# Reshaping a minibinder for Deinococcus heat shock protein C

The binder covers a patch of Deinococcus heat shock protein C made of a proline-bearing N-terminal loop, nearby strands and charged loop residues.

Target: MTKWPPFLYREQVYDLSHLDGFTCEYLKPAQDGKPAVTYRVFVHFGHHCFTEKKKPGDDPALEYRHVTNRDYRSFDTLRYELSRQLPALVRDLMGRKCFHTGHGNSFTIEVTSREGEQVEYEVYFKPYKEQGSRQLRLIVESAFPRDADRLENRPRTKPVKFEFLLYNTQMNRPVKVQR

Starting minibinder, 71 residues: MKTISEFLEEYLKKRSKEYSDKDNDNVMSEESYKEEIEKLRELVEKVEGEKKEYLKKEVDKLEEQIKKRLQ

Computed backbone of the complex, before any changes:
């Protein structure tokens, strides 16, 4: 989905258009006698950026049905509000440390508090080439706040540069996990 | 707090501007516009008073604008 229609909850309309897809250009400057390279990437967002797994007792009016279907999720106002920062974070990926999740070609960035000591928000994304067009694409599959009850990010992989992810994706090379 | 009618007026103007912008790469995305138009029509049906018919026409105009852009 590359354009997100608004969501209505109890007479309150939530505009989701900040998560519409967009083309982003990532510049690798000329270096070491090599010319500058610009990667044109179509960025798009999945609905897990603003929904949470449906739980017993959730208000049925929050039910979110994805257009392709049977995903049992509820609209989540906290994820929604945090998602407003996602386009800016994605535009800044060249300046951020990315980490391999250990699964497939999936990566994450961590957003810390202003004090810089606590991870407050995790963003999960996959670079890929679209079939047919061979265009570079980036799907932001999910993004959510970290809380004390979630310990799944304990083992740290070594950071990788986003430009390395783009280069390898363009060359059809998997990026291996480094610990 | 914005009413549904006030939201729709602002939203439809924003979307129309996006689809008029030749440099906006995302305007050519085909798979989502039908879902958006359907949702907008659902919201228009909740509008009370004389603005309802005006907004119905504005959604129809947006749908036509998108279709022409995608040809």

All structures and effects here are model predictions, untested by experiment. Each variant is compared with the baseline, the best design so far.

## Glutamate 58 to leucine

Problem: The binder's Glu58, in helix 3, has no steady target contact. What does leucine do?

Solution: The replacement is predicted to be deleterious. Leucine makes no steady contact either, so the interface offers no explanation.

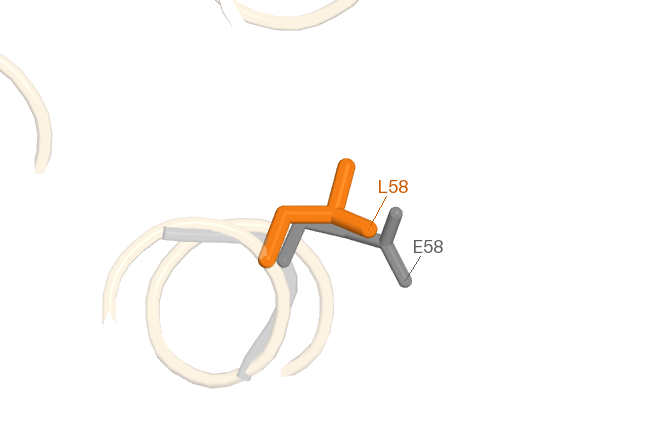
Glutamate 58 to leucine, with the old side chain gray, the new one orange, and no target residue (blue elsewhere) close enough to draw. Each close-up shows one of several predicted models, with close polar atoms joined by dashes; the text follows the consensus of the predictions, so the two can differ.

## Glutamate 36 to glutamine

Problem: In helix 2, the binder's Glu36 rests against target Pro5. Does its charge matter?

Solution: Glutamine is predicted to be beneficial and enters the baseline. It keeps that contact, while binder Tyr11 gains a hydrogen bond to the target's Trp4 backbone. A neutral amide probably suits this proline loop better than a carboxylate.

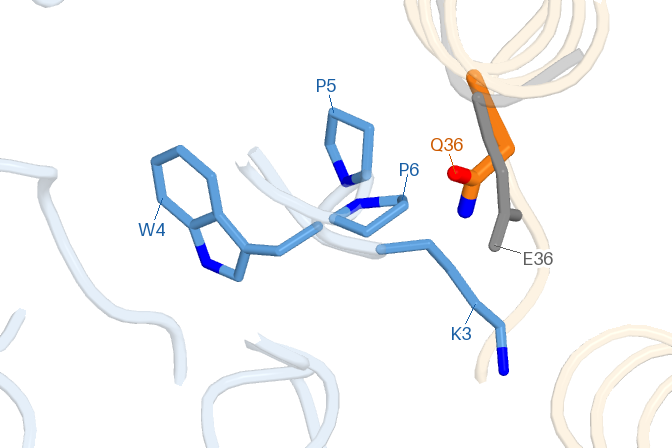
Glutamate 36 to glutamine, beside target Lys3, Trp4, Pro5 and Pro6.

## Lysine 46 to isoleucine

Problem: The binder's helix 2 Lys46 lies against target Leu8. How does isoleucine compare?

Solution: It scores below the baseline. It still touches Leu8, but contacts with target Thr2, Val13 and Asp15 disappear elsewhere. The branched side chain may shift the helix.

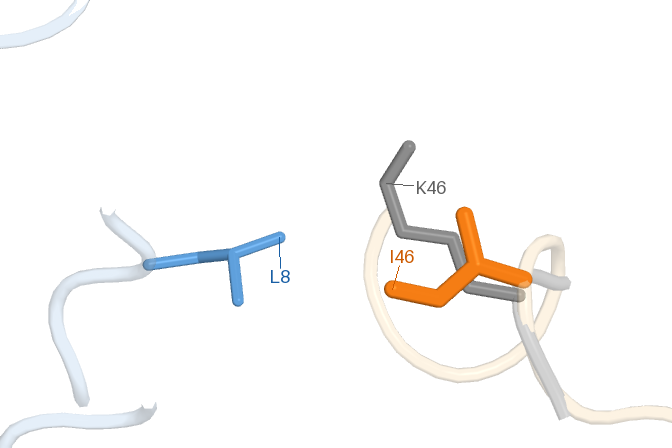
Lysine 46 to isoleucine, beside target Leu8.

## Arginine 15 to methionine

Problem: The binder's Arg15, in helix 1, touches the target's like-charged Lys3, hydrogen-bonds to its Trp4 backbone and forms a salt bridge with its Asp20. Can methionine substitute?

Solution: Predicted affinity falls sharply. Methionine retains only the Lys3 packing, and binder Tyr11 also loses contacts. Arginine's polar bonds apparently outweigh any repulsion.

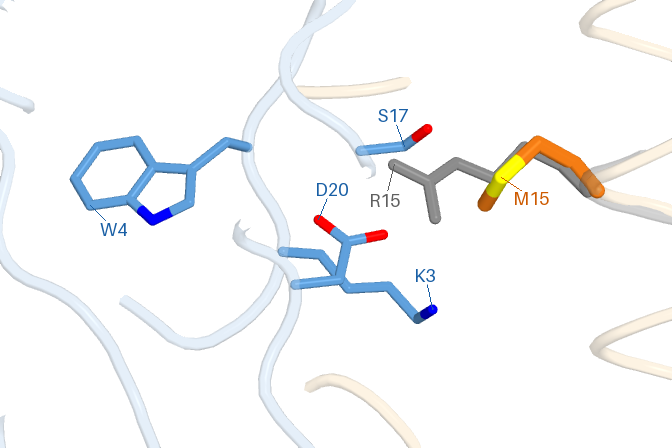
Arginine 15 to methionine, with target Lys3, Trp4, Ser17 and Asp20.

## Glutamate 18 to tryptophan

Problem: The binder's helix 1 Glu18 forms a salt bridge with target Lys3, near the like-charged Asp20. What happens with tryptophan?

Solution: The variant is less likely to bind, by the model. The ring leans on Lys3, which seems a poor exchange for charge pairing.

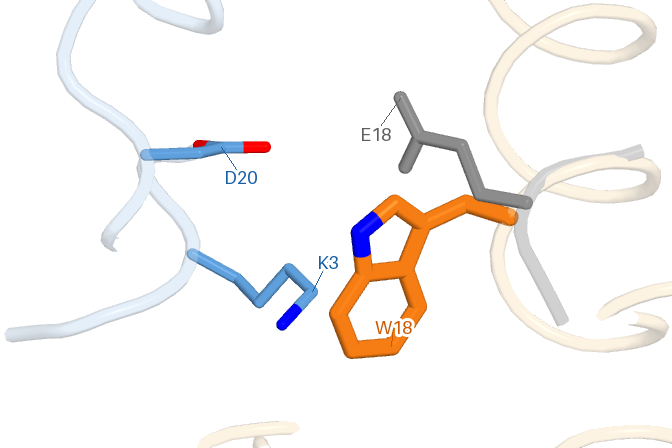
Glutamate 18 to tryptophan, near target Lys3 and Asp20.

## Serine 32 to threonine

Problem: The binder's Ser32, in helix 2, grazes target Met1 and Thr2. What does an added methyl do?

Solution: Threonine is predicted to weaken binding. It only brushes Met1, and contacts with target Thr2, Val13 and Asp15 lapse elsewhere. Branching may be awkward here.

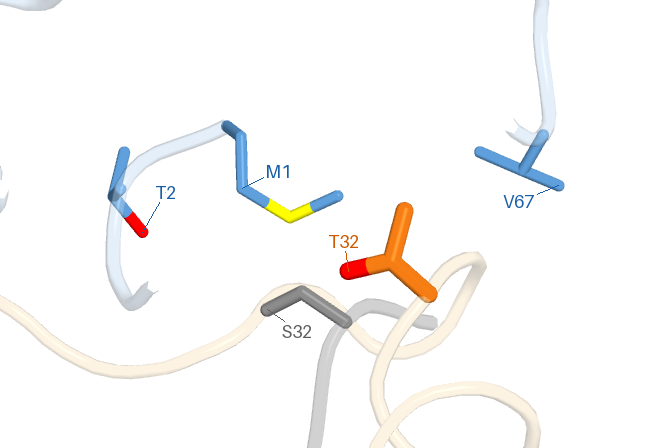
Serine 32 to threonine, with target Met1, Thr2 and Val67.

## Lysine 14 to phenylalanine

Problem: From helix 1, the binder's Lys14 makes a salt bridge to target Asp15 and a hydrogen bond to Ser17. How does phenylalanine fare?

Solution: It scores far below the baseline, and the model cannot place the binder reliably. The ring can form neither bond, which probably removes an anchor.

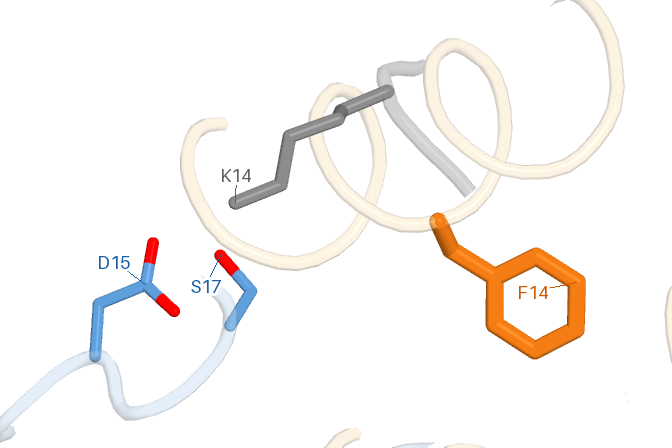
Lysine 14 to phenylalanine, overlaid on the earlier pose beside target Asp15 and Ser17.

## Tyrosine 11 to glycine

Problem: The binder's helix 1 Tyr11 contacts target Pro6 and Asp15 and hydrogen-bonds to the Trp4 backbone. What follows from removing its side chain?

Solution: The change is predicted to be strongly deleterious, leaving the binding geometry uncertain. Glycine likely sacrifices both packing and helix stability.

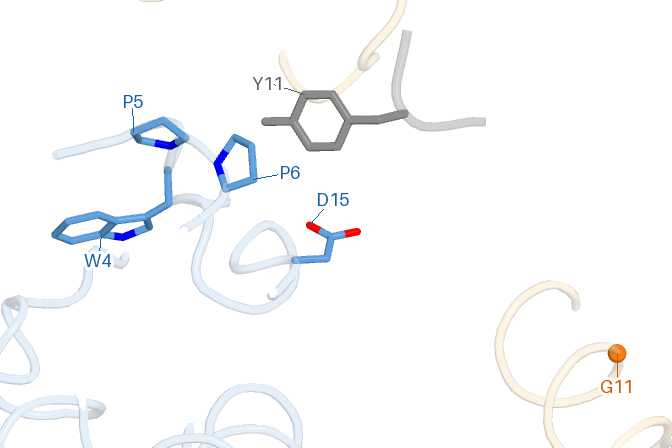
Tyrosine 11 to glycine, superimposed on the earlier pose with target Trp4, Pro5, Pro6 and Asp15.

## Serine 32 to valine

Problem: The binder's Ser32 only skims target Met1 and Thr2. How does nonpolar valine compare?

Solution: Predicted affinity falls, although valine packs against Met1. Like threonine, it branches next to the backbone, which may fit poorly or strain the helix.

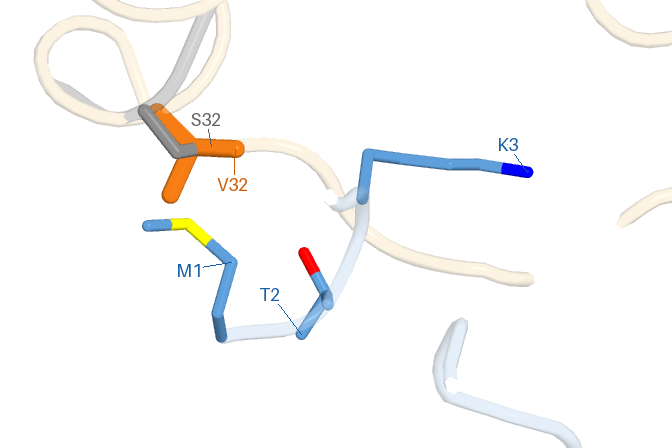
Serine 32 to valine, near target Met1, Thr2 and Lys3.

## Tyrosine 19 to proline

Problem: The binder's Tyr19, in helix 1, leans on target Lys3. What does proline change?

Solution: It is predicted to be neutral, so tyrosine stays. Proline has no steady target contact, and binder Asn26 and Gln36 lose interactions. New contacts, from binder Tyr33 to Lys3, Asn24 to target Phe42 and Ser32 to target Thr2, may compensate.

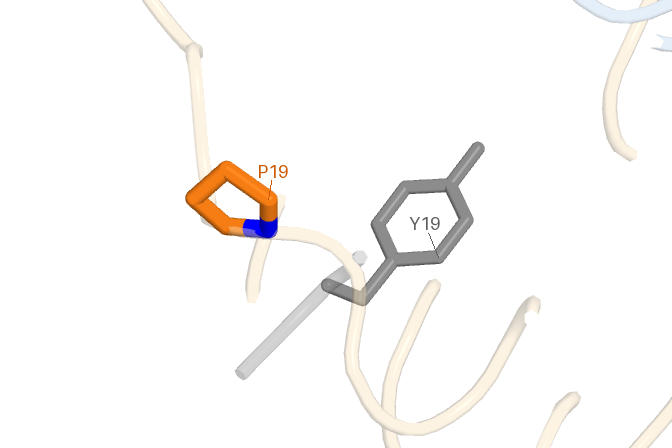
Tyrosine 19 to proline, with the old binder laid onto the new pose and no target residue within drawing range.

## Isoleucine 4 to threonine

Problem: The binder's helix 1 Ile4 lightly touches target Leu8, Glu11 and Val13. What is threonine's effect?

Solution: The variant scores below the baseline. Threonine packs against Val13, but contacts with target Thr2 and Pro6 drop away elsewhere. This largely nonpolar spot may prefer a greasier side chain.

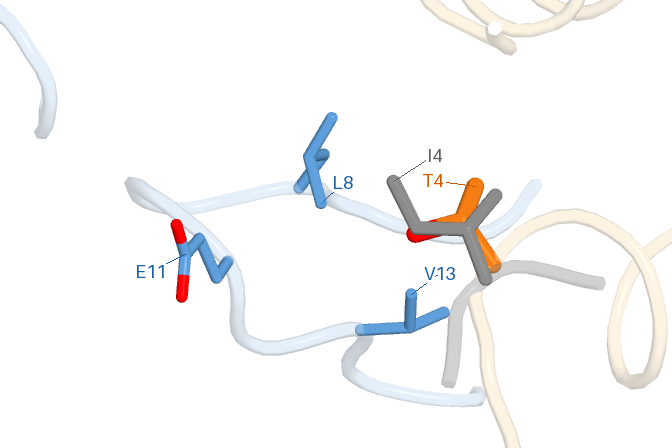
Isoleucine 4 to threonine, beside target Leu8, Glu11 and Val13.

## Serine 32 to alanine

Problem: The binder's Ser32 sits just within reach of target Met1 and Thr2. Does its hydroxyl matter?

Solution: Predicted affinity is about unchanged, and serine remains. Alanine has no steady target contact. Together, the three replacements suggest that a small, unbranched shape matters more than the hydroxyl.

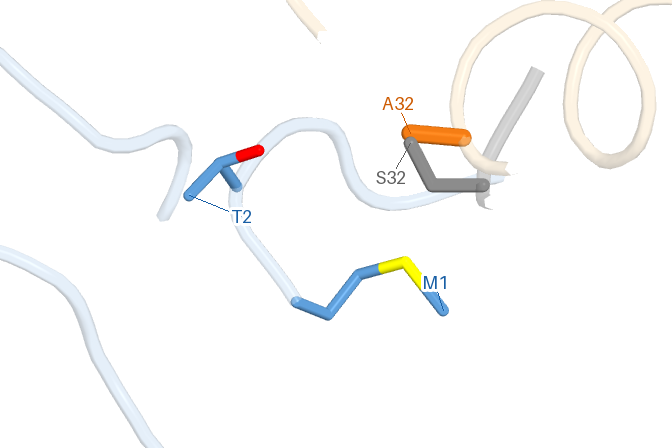
Serine 32 to alanine, near target Met1 and Thr2.

## Glutamate 35 to methionine

Problem: In the baseline, the binder's helix 2 Glu35 scarcely reaches target Met1. What does methionine do?

Solution: It is predicted to strengthen binding and is carried forward. Methionine nestles against target Trp4, Pro5 and Val67. Covering this hydrophobic patch probably outweighs the loss of hydrogen bonds from binder Tyr11 and Asn26 and of packing by binder Leu40.

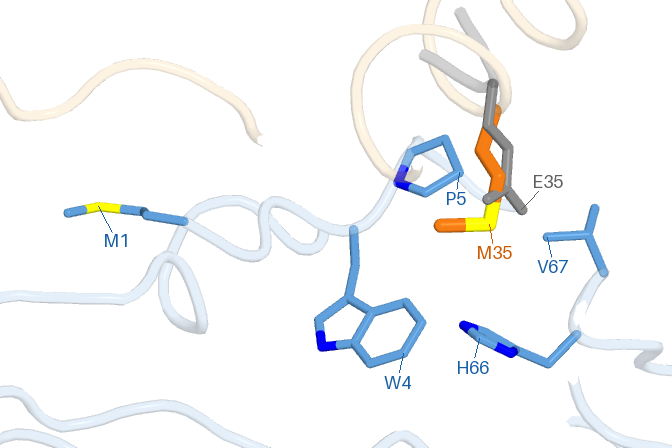
Glutamate 35 to methionine, with target Met1, Trp4, Pro5, His66 and Val67.

## Glutamine 36 to asparagine

Problem: The binder's Gln36 now hydrogen-bonds to the backbone of target Lys3 and Trp4 and touches Pro5. How does a shorter amide fare?

Solution: Asparagine scores above the baseline and is kept. It retains the Lys3 bond and Pro5 packing. Elsewhere, binder Ile4 settles against target Leu8, while binder Leu43 leaves target Val13. The fit may be snugger, though the contacts alone do not establish why.

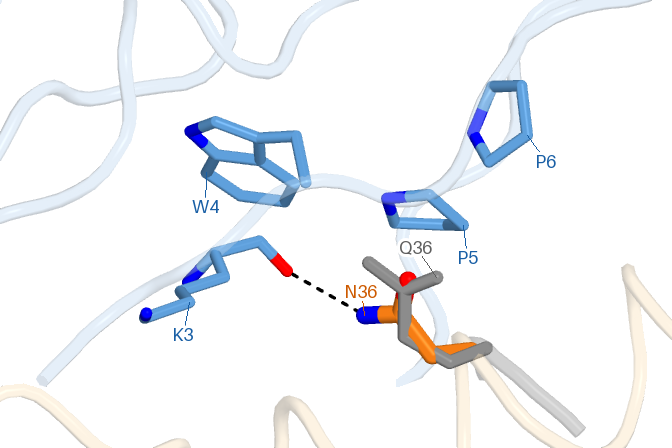
Glutamine 36 to asparagine, beside target Lys3, Trp4, Pro5 and Pro6.

## Phenylalanine 7 to isoleucine

Problem: The binder's helix 1 Phe7 spans target Pro6, Val13 and Asp15. Can isoleucine serve?

Solution: The variant is less likely to bind, by the model. Isoleucine reaches only Val13, and despite some gains nearby, binder Lys14 loses its salt bridge to Asp15. The broad ring probably helps seat the helix.

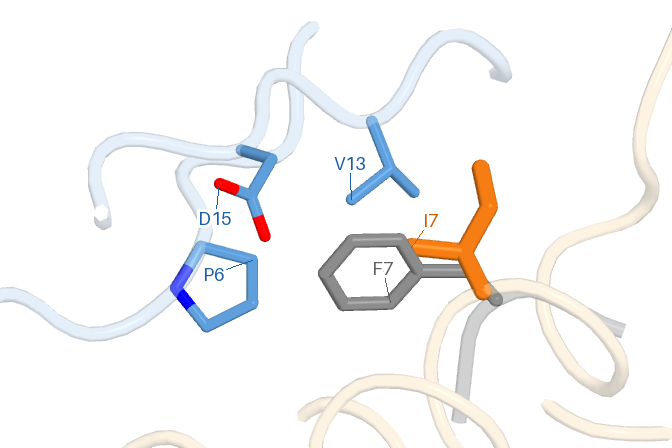
Phenylalanine 7 to isoleucine, with target Pro6, Val13 and Asp15.

## Lysine 13 to glutamate

Problem: The binder's Lys13, in helix 1, makes no lasting target contact. What does reversing its charge do?

Solution: The replacement is predicted to be neutral and is not kept. Binder Ile4 slips off target Leu8, but glutamate has no steady contact either, which likely explains the tolerance.

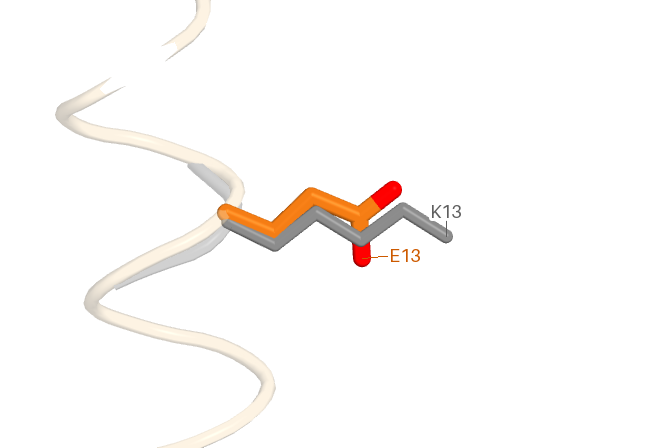
Lysine 13 to glutamate, with no target residue near enough to show.

## What this target wants

The best design carries glutamate 35 to methionine and glutamate 36 to asparagine, reached through glutamine. It scores far above the start, with a confidently predicted interface.

Final sequence: MKTISEFLEEYLKKRSKEYSDKDNDNVMSEESYKMNIEKLRELVEKVEGEKKEYLKKEVDKLEEQIKKRLQ

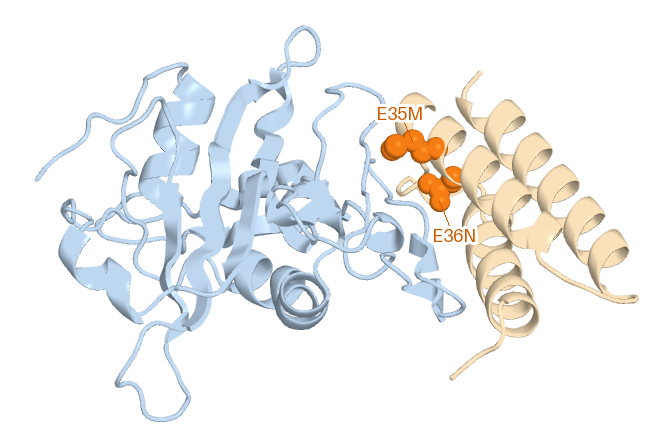
The final complex, with the target pale blue, the binder pale orange and side chains that differ from the start as orange spheres.

On binder helix 1, the predictions favor aromatic Phe7 and Tyr11 over target Pro6, and hydrophobic Ile4 near target Leu8. They also favor matched charges: binder Lys14 with target Asp15, Arg15 with target Asp20, and Glu18 with target Lys3.

On helix 2, they favor methionine at 35 against target Trp4, Pro5 and Val67, a short neutral amide at 36 for the target's loop backbone, a small residue at 32, and lysine over isoleucine at 46.

The predictions argue against trading salt bridges for hydrophobic bulk, shrinking the aromatics at 7 and 11, branching at 32, and keeping glutamate at 35 or 36.